The target was a protein from Pseudomonadota containing an antitoxin Xre/MbcA/ParS-like toxin-binding domain. Its site lay mainly in the C-terminal part of the sequence shown, where a helical surface of aromatic and aliphatic side chains ran beside a loop, with arginines at the margins.

Target sequence: MHARSYERPQEDRKALAKMVTQAFKNWDLENEESLAMLGLSEGSRGSLSRYRNGEPLNQNRDMMERAGHILAIHKNLRLMFPHDRERAYQWMRTRNRAFNNLTPAEVVSQYGFQGLLMVRAYLDRARGH

The starting design, a minibinder of 63 residues: MSQSEDFKEALSLFKKLYNGSMSAEAVKARLRKIAEREAKKNRDNAASVRALIEFVEERRRRR

Co-folded model of the target and the binder:
């Protein structure tokens, strides 16, 4: 029995749940947008509520990969706007011409995982990494 | 091709990359064509398409 690359201990998954749901709060996301960030359907609002209360993220590849990209996005924004946290958080809800005039949150909602990757990739490039 | 269609094509190519139906090299080649078309038309979407190309390249270096 070999641990897969995406598997994490329960305590790490609890910390991830708190960190990603805090990012959603900082970005002032609607519930629908928060569900889309995690690849959850509208019928999974209960799971979102449990994650906000510190229950661990599910142990699966999609959710673990999404969590990593969400936190990288949050970190990149904080580093790009080190003196203005409100500007860093507003970026996720600001229309961007590079995203066909969608907000980054809308890119994720409309395009799912590849939308999340595009937002992550954009910020990686903008930071020079 | 319209700016909206190019944007959607770039995202579709990335979906094909991560579901394994296209190789990284084929996806990059197609994304480069999109980025060149967007740049020639002075469209801001070129930046997001170039970011995808760089993301694919970084992913390959890390294995």
């Amino acid at each position: 029995m070999h641990a897969r690359s995406y598997e994490r201990p329960q305590e790490d998954r609890k910390a991830l749940a708190k960190m990603v749901t805090q990012a959603f709060k900082n970005w002032d996301l609607e519930n629908e947008e928060s569900l889309a960030m995690l690849g959850l359907s509208e019928g999974s609002r209960g799971s979102l509520s449990r994650y906000r209360n510190g229950e661990p993220l599910n142990q699966n590849r999609d959710m673990m990969e999404r969590a990593g990209h969400i936190l990288a996005i949050h970190k990149n924004l904080r580093l790009m706007f080190p003196h203005d946290r409100e500007r860093a958080y507003q970026w996720m809800r600001t229309r961007n011409r590079a995203f066909n005039n969608l907000t980054p949150a809308e890119v994720v909602s409309q395009y799912g995982f590849q939308g999340l990757l595009m937002v992550r990739a954009y910020l990686d490039r903008a930071r020079g990494h | 091709m319209s700016q909206s269609e190019d944007f959607k094509e770039a995202l579709s190519l990335f979906k094909k990359l991560y579901n394994g139906s296209m190789s990284a090299e084929a996806v990059k080649a197609r994304l480069r064509k999109i980025a060149e078309r967007e740049a020639k038309k002075n469209r801001d979407n070129a930046a997001s398409v170039r970011a995808l190309i760089e993301f694919v390249e970084e992913r390959r270096r890390r294995r």

All structures and binding outcomes described here were predicted by computation, and none was measured in an assay.

In the starting model, the binder used its first and third helices. From helix 1, Phe7 and Leu11 lay against the target's Tyr111 and Met118, while Phe14 met Leu117 and Tyr18 met Phe113. From helix 3, Ala51, Leu52 and Phe55 covered the target's surface around Met118 and Ala121. The binder's Asn45 and Ser48 hydrogen-bonded to the backbone of the target loop, and its Asp44 and Glu54 formed salt bridges with Arg97 and Arg125, respectively. Each trial mutated the working design, meaning the best one found up to that point, and was judged against it.

Trial 1 made the mutation Y18K, and predicted affinity was far lower. The binder's Tyr18 had rested against the target's Phe113 and Gln114, with a hydrogen bond to the latter. With lysine there, no reliable binding pose emerged. A flexible, charged chain was probably a poor substitute for a broad ring beside an aromatic neighbor.

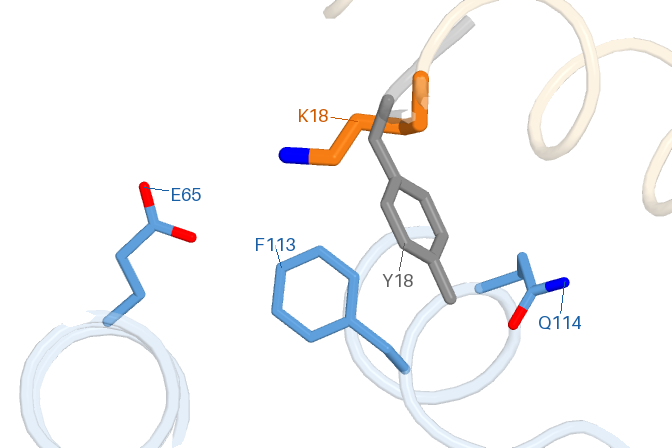
The Y18K mutation, with the old side chain in gray, the new one in orange, and target residues Glu65, Phe113 and Gln114 in blue. The close-ups each come from a single predicted structure, whose polar contacts are dashed; the text goes by what most predictions agree on, which may be fewer bonds.

In trial 2, Q3Y/L52F was computed to be strongly unfavorable. The binder's Gln3 had only grazed the target's Asn100, whereas Leu52 sat against Met118. The variant could not be placed with confidence. Phenylalanine may have crowded the methionine, but the two mutations were not tested apart.

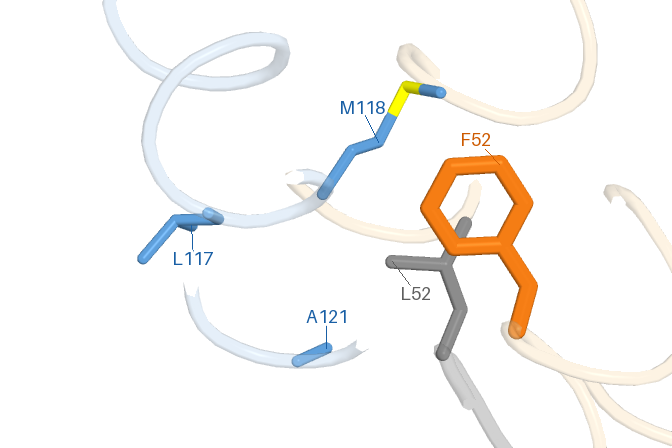
L52F beside target residues Leu117, Met118 and Ala121.

Trial 3, F7Y, was predicted to be severely damaging. The binder's Phe7 had nestled among the target's Phe99, Asn100, Tyr111 and Met118, and adding a single hydroxyl left no trustworthy model of the complex. This largely nonpolar pocket may have offered the hydroxyl neither room nor a hydrogen-bond partner.

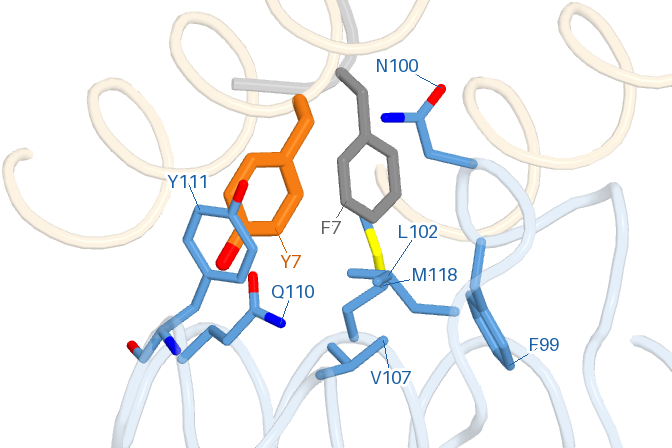
F7Y laid onto the earlier design's pose, among target residues including Phe99, Val107, Tyr111 and Met118.

Predicted affinity was much lower with L52V in trial 4. The binder's Leu52 had leaned on the target's Met118, and the valine variant found no convincing fit. Valine is hydrophobic too, but it is shorter and less comfortable in a helix, so the position seemed to depend on leucine's particular shape.

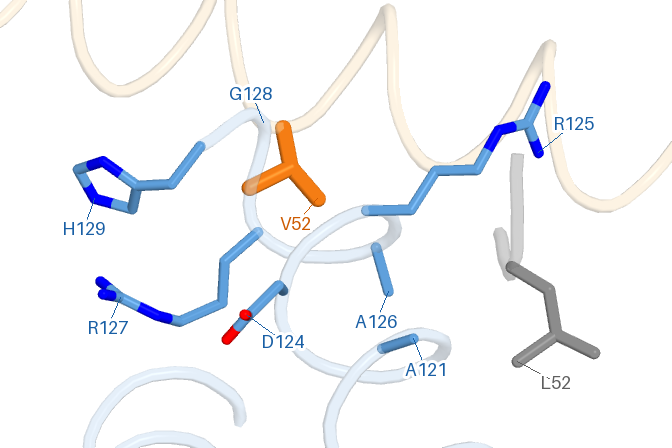
L52V overlaid on the earlier pose, with target residues including Ala121, Asp124 and Arg125.

Trial 5 tested N45Q/A51G, which was computed to be highly unfavorable. The binder's Asn45 had hydrogen-bonded to the backbone of the target's Asn100, and Ala51 had tucked against Ala121, Tyr122 and Arg125. The new pose was uncertain. A longer amide could have misplaced the hydrogen bond, while glycine would have removed a packing methyl group and could have loosened helix 3.

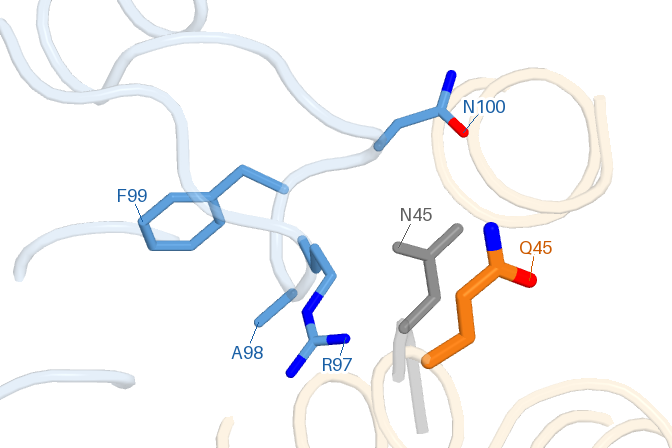
N45Q superimposed on the earlier pose, next to the target loop from Arg97 to Asn100.

A51L, in trial 6, was predicted to be very damaging. The binder's small alanine had fitted close to the target's Ala121, Tyr122 and Arg125, and leucine gave no dependable complex. The helices probably approached too closely here to admit a large side chain.

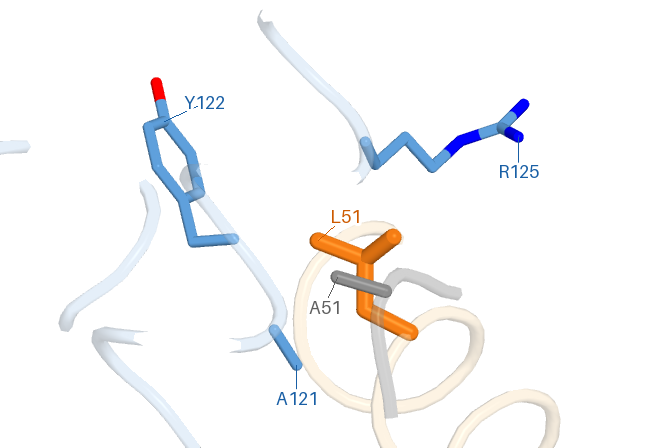
A51L with target residues Ala121, Tyr122 and Arg125.

Trial 7 introduced N45M, and predicted affinity was higher. The binder gave up its hydrogen bond to the backbone of the target's Asn100, and methionine only brushed Arg97, Ala98 and Asn100. Elsewhere, the binder's Phe7 gained contact with the target's Val107, and the target's Tyr122 exchanged its contact with Ala51 for one with Ser48. A small resettling of the interface may therefore have mattered more than methionine's own contacts. N45M was carried into the working design.

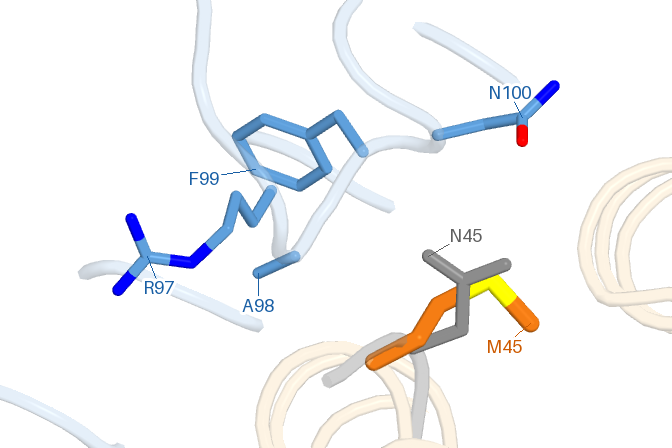
N45M alongside target residues Arg97, Ala98, Phe99 and Asn100.

In trial 8, K8M/L11D was computed to be strongly unfavorable. Both binder positions had touched the target's Tyr111, and Leu11 also reached Gln114 and Met118. No pose could be assigned with confidence. Burying aspartate's charge against a hydrophobic surface was the likelier problem, although an effect of K8M could not be excluded.

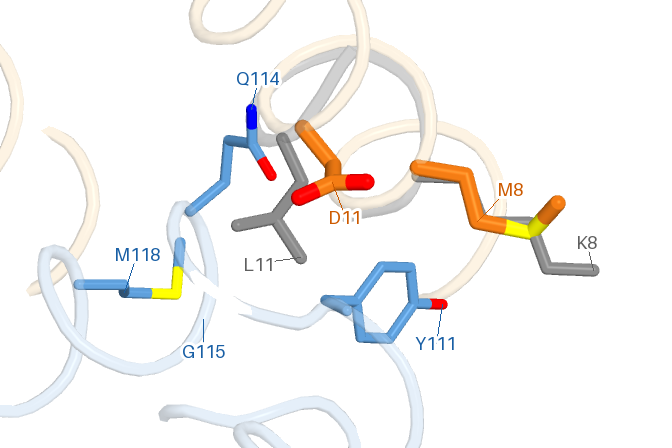
K8M/L11D laid onto the earlier pose, facing target residues Tyr111, Gln114, Gly115 and Met118.

The pair S48I/A51V gave far lower predicted affinity in trial 9. The binder's Ser48 had hydrogen-bonded to the backbone of the target's Ala98, and Ala51 had sat against Ala121 and Arg125. The variant lacked a credible pose, perhaps because it removed the hydroxyl and put branched side chains into two tight spaces at once.

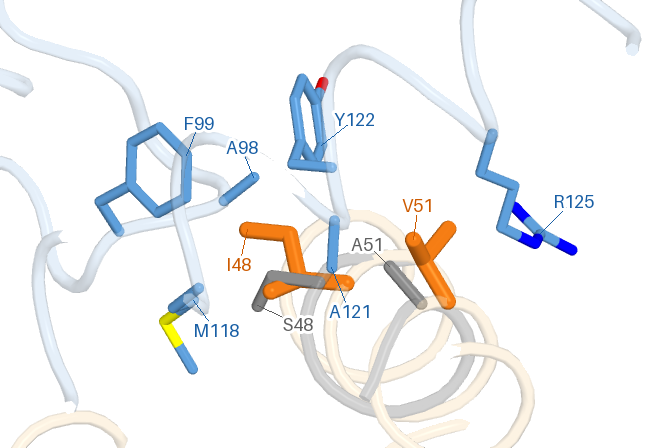
S48I/A51V overlaid on the earlier pose, with target residues including Ala98, Phe99, Ala121 and Tyr122.

Trial 10, S48V, was predicted to be damaging, though less severely. Valine kept the binder's contacts with the target's Ala98, Phe99 and Tyr122 and also reached Met118, but it could not make serine's hydrogen bond to the Ala98 backbone. The extra nonpolar contact apparently did not repay that loss.

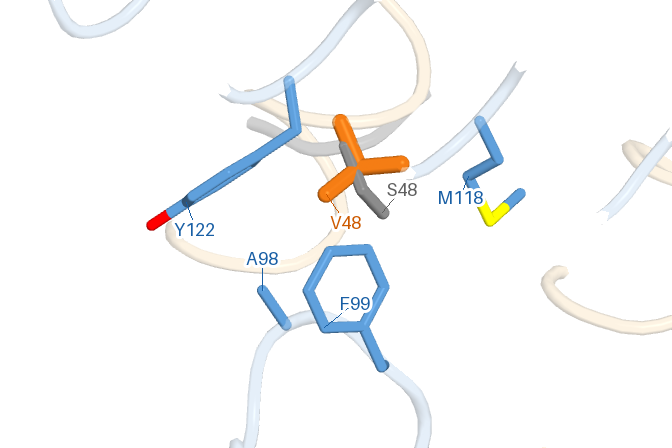
S48V among target residues Ala98, Phe99, Met118 and Tyr122.

With F7L in trial 11, predicted affinity was much lower. Leucine still met the target's Tyr111 and Met118 but no longer reached Phe99, Asn100 or Val107. The binder's Gln3 settled against Asn100 without making up the difference. Together with F7Y, this suggested a pocket that needed a full ring with no polar tip.

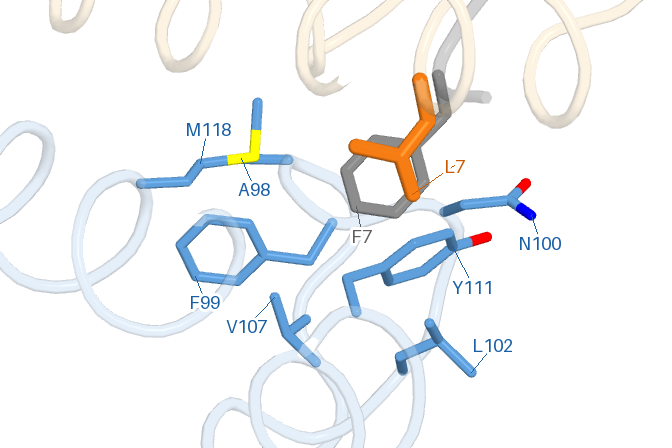
F7L surrounded by target residues including Phe99, Asn100, Val107, Tyr111 and Met118.

Trial 12 made R50P, computed to be highly unfavorable. The binder's Arg50 only skimmed the target's Arg125 in the working design, so there was little contact to lose, yet the variant had no reliable pose. Proline lacks the backbone amide hydrogen that a helix relies on, and it probably distorted helix 3.

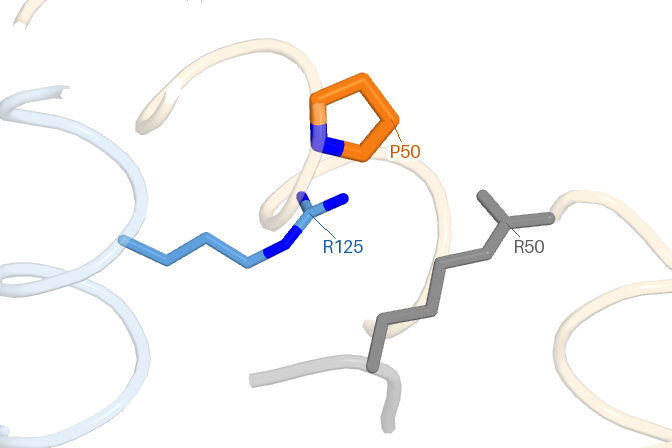
R50P superimposed on the earlier pose, near the target's Arg125.

M45Q was predicted to be severely damaging in trial 13. Glutamine made the same glancing contacts as methionine with the target's Arg97, Ala98 and Asn100, so its immediate surroundings explained little. However, the binder's Phe7 lost the Val107 contact that had arrived with N45M, supporting the idea that position 45 influenced how helix 1 was seated.

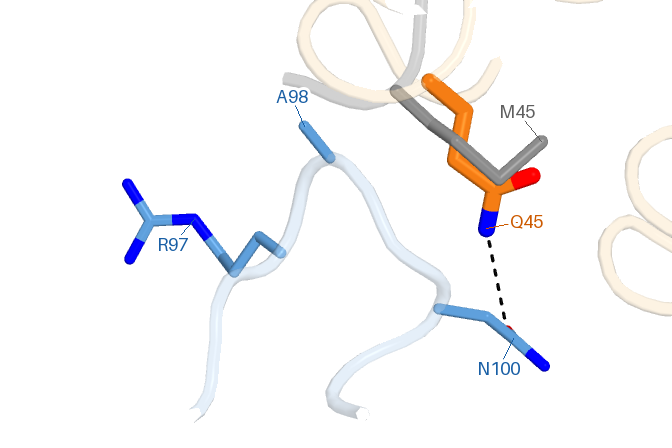
M45Q beside target residues Arg97, Ala98 and Asn100.

In trial 14, R50N left predicted affinity far lower. Both the old and the new binder side chains made only faint contact with the target's Arg125, and the contacts did not explain the result. Asparagine's weak preference for helices may have contributed. Simply removing a positive charge near Arg125 was evidently not enough to help.

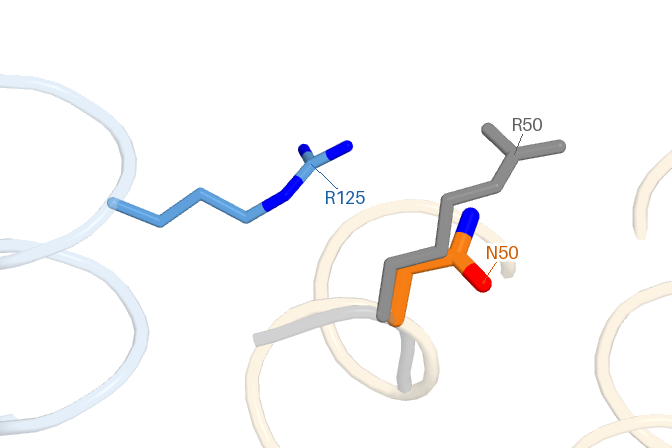
R50N opposite the target's Arg125.

Trial 15 tested Q3D/R50L, which was predicted to be advantageous. The binder's Asp3, like glutamine before it, hardly reached the target's Asn100, but Leu50 now rested against Arg125. Leucine suits a helix and can cover the aliphatic part of an arginine without repelling it, while aspartate near the start of a helix can stabilize that helix. Either mutation could have contributed, and both joined N45M in the working design.

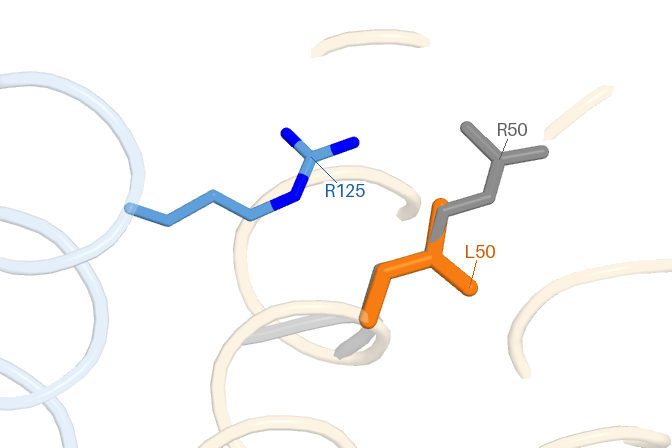
R50L with the target's Arg125.

K8F/S48Y, in trial 16, was computed to be very unfavorable. The binder's Lys8 had lain along the target's Tyr111, and Ser48 had fitted among Ala98, Phe99 and Tyr122 while bonding to the loop backbone. No convincing complex was found. Tyrosine was plausibly too large for serine's niche, though the accompanying K8F left the cause open.

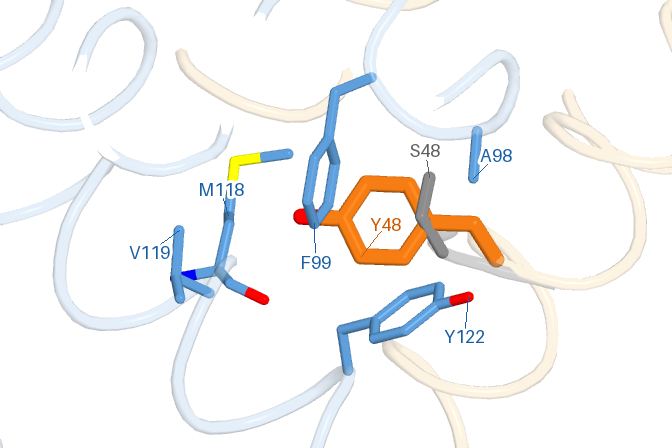
S48Y among target residues including Ala98, Phe99, Met118 and Tyr122.

Predicted affinity was much lower for L11R/K15Q in trial 17. The binder's Leu11 had contacted the target's Tyr111, Gln114 and Met118, with Lys15 also against Gln114, and the variant's placement was uncertain. Charges of both signs had now fared badly at position 11, consistent with a need for a nonpolar residue, although each came with a second mutation.

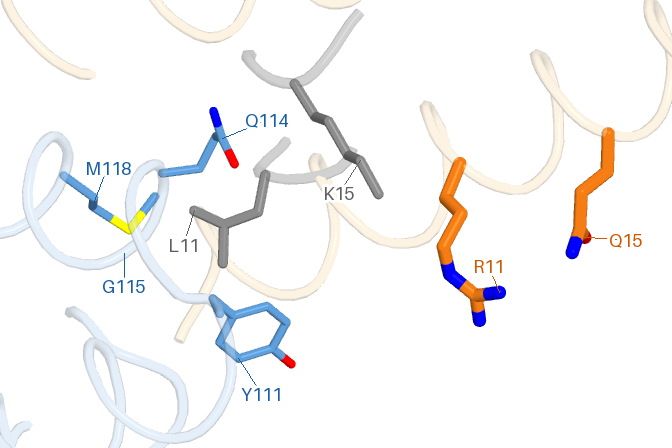
L11R/K15Q laid onto the earlier pose, with target residues Tyr111, Gln114, Gly115 and Met118.

Trial 18, D3Q/N42S, was predicted to be strongly damaging. Asn42, in a binder loop, had hydrogen-bonded to both the backbone and the side chain of the target's Arg97, whereas Asp3 only grazed Asn100. The variant gave no dependable pose. Serine may have been too short to keep those bonds, but losing the aspartate could also have mattered.

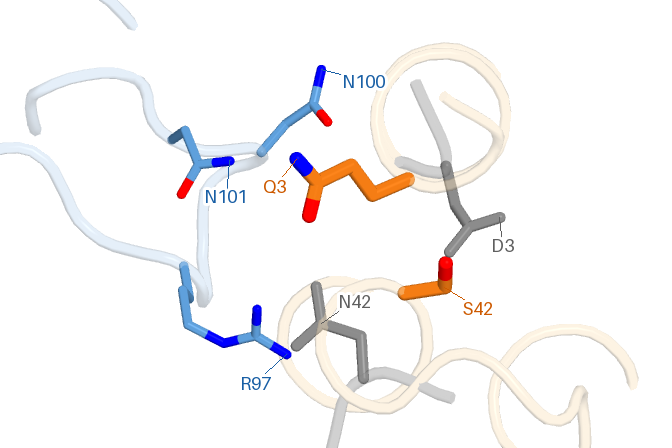
D3Q/N42S overlaid on the earlier pose, with target residues Arg97, Asn100 and Asn101.

In trial 19, F14M was computed to be favorable. The binder's Phe14 had touched the target's Gln114 and Leu117, and methionine kept only the Gln114 contact. Meanwhile, the binder's Phe55 gained contact with the target's His69. A slimmer, more flexible residue on helix 1 may have let helix 3 settle differently. The mutation was kept.

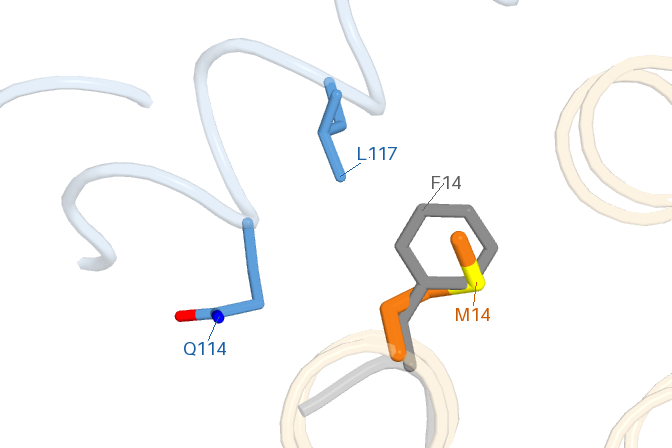
F14M next to target residues Gln114 and Leu117.

The best design overall carried Q3D/F14M/N45M/R50L, and its predicted affinity was far higher than that of the starting design, with a confidently modelled interface.

Final sequence: MSDSEDFKEALSLMKKLYNGSMSAEAVKARLRKIAEREAKKNRDMAASVLALIEFVEERRRRR

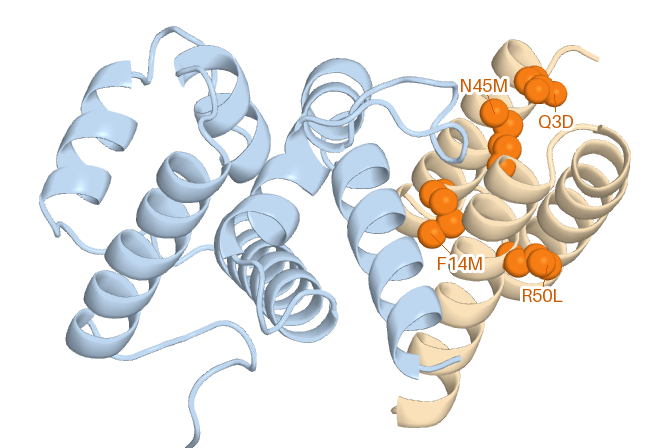
The whole final complex, with the target in pale blue, the binder in pale orange, and the side chains changed by Q3D/F14M/N45M/R50L as orange spheres.

For this target, the predictions favored a closely fitted hydrophobic center. On binder helix 1, that meant phenylalanine at position 7 in the pocket lined by the target's Phe99, Val107, Tyr111 and Met118, leucine at 11, and tyrosine at 18 against Phe113 and Leu117. On helix 3, it meant a small alanine at 51 and leucine at 52, with Phe55, which was never varied, reaching the target's His69, Leu117 and Ala121. Around that center, the predictions favored serine at binder position 48 to bond to the target loop, and possibly asparagine at 42. The binder's Asp44 and Glu54 kept their salt bridges to Arg97 and Arg125, although neither was tested.

The predicted gains came at the edges of the interface, from methionine at binder positions 14 and 45 and from leucine at 50 together with aspartate at 3. The predictions argued against shrinking Phe7 or giving it a hydroxyl, shortening Leu52, or adding bulk at 48 or 51. They also disfavored lysine at 18, glutamine at 45, poor helix formers at 50 and, less certainly, a charge of either sign at 11.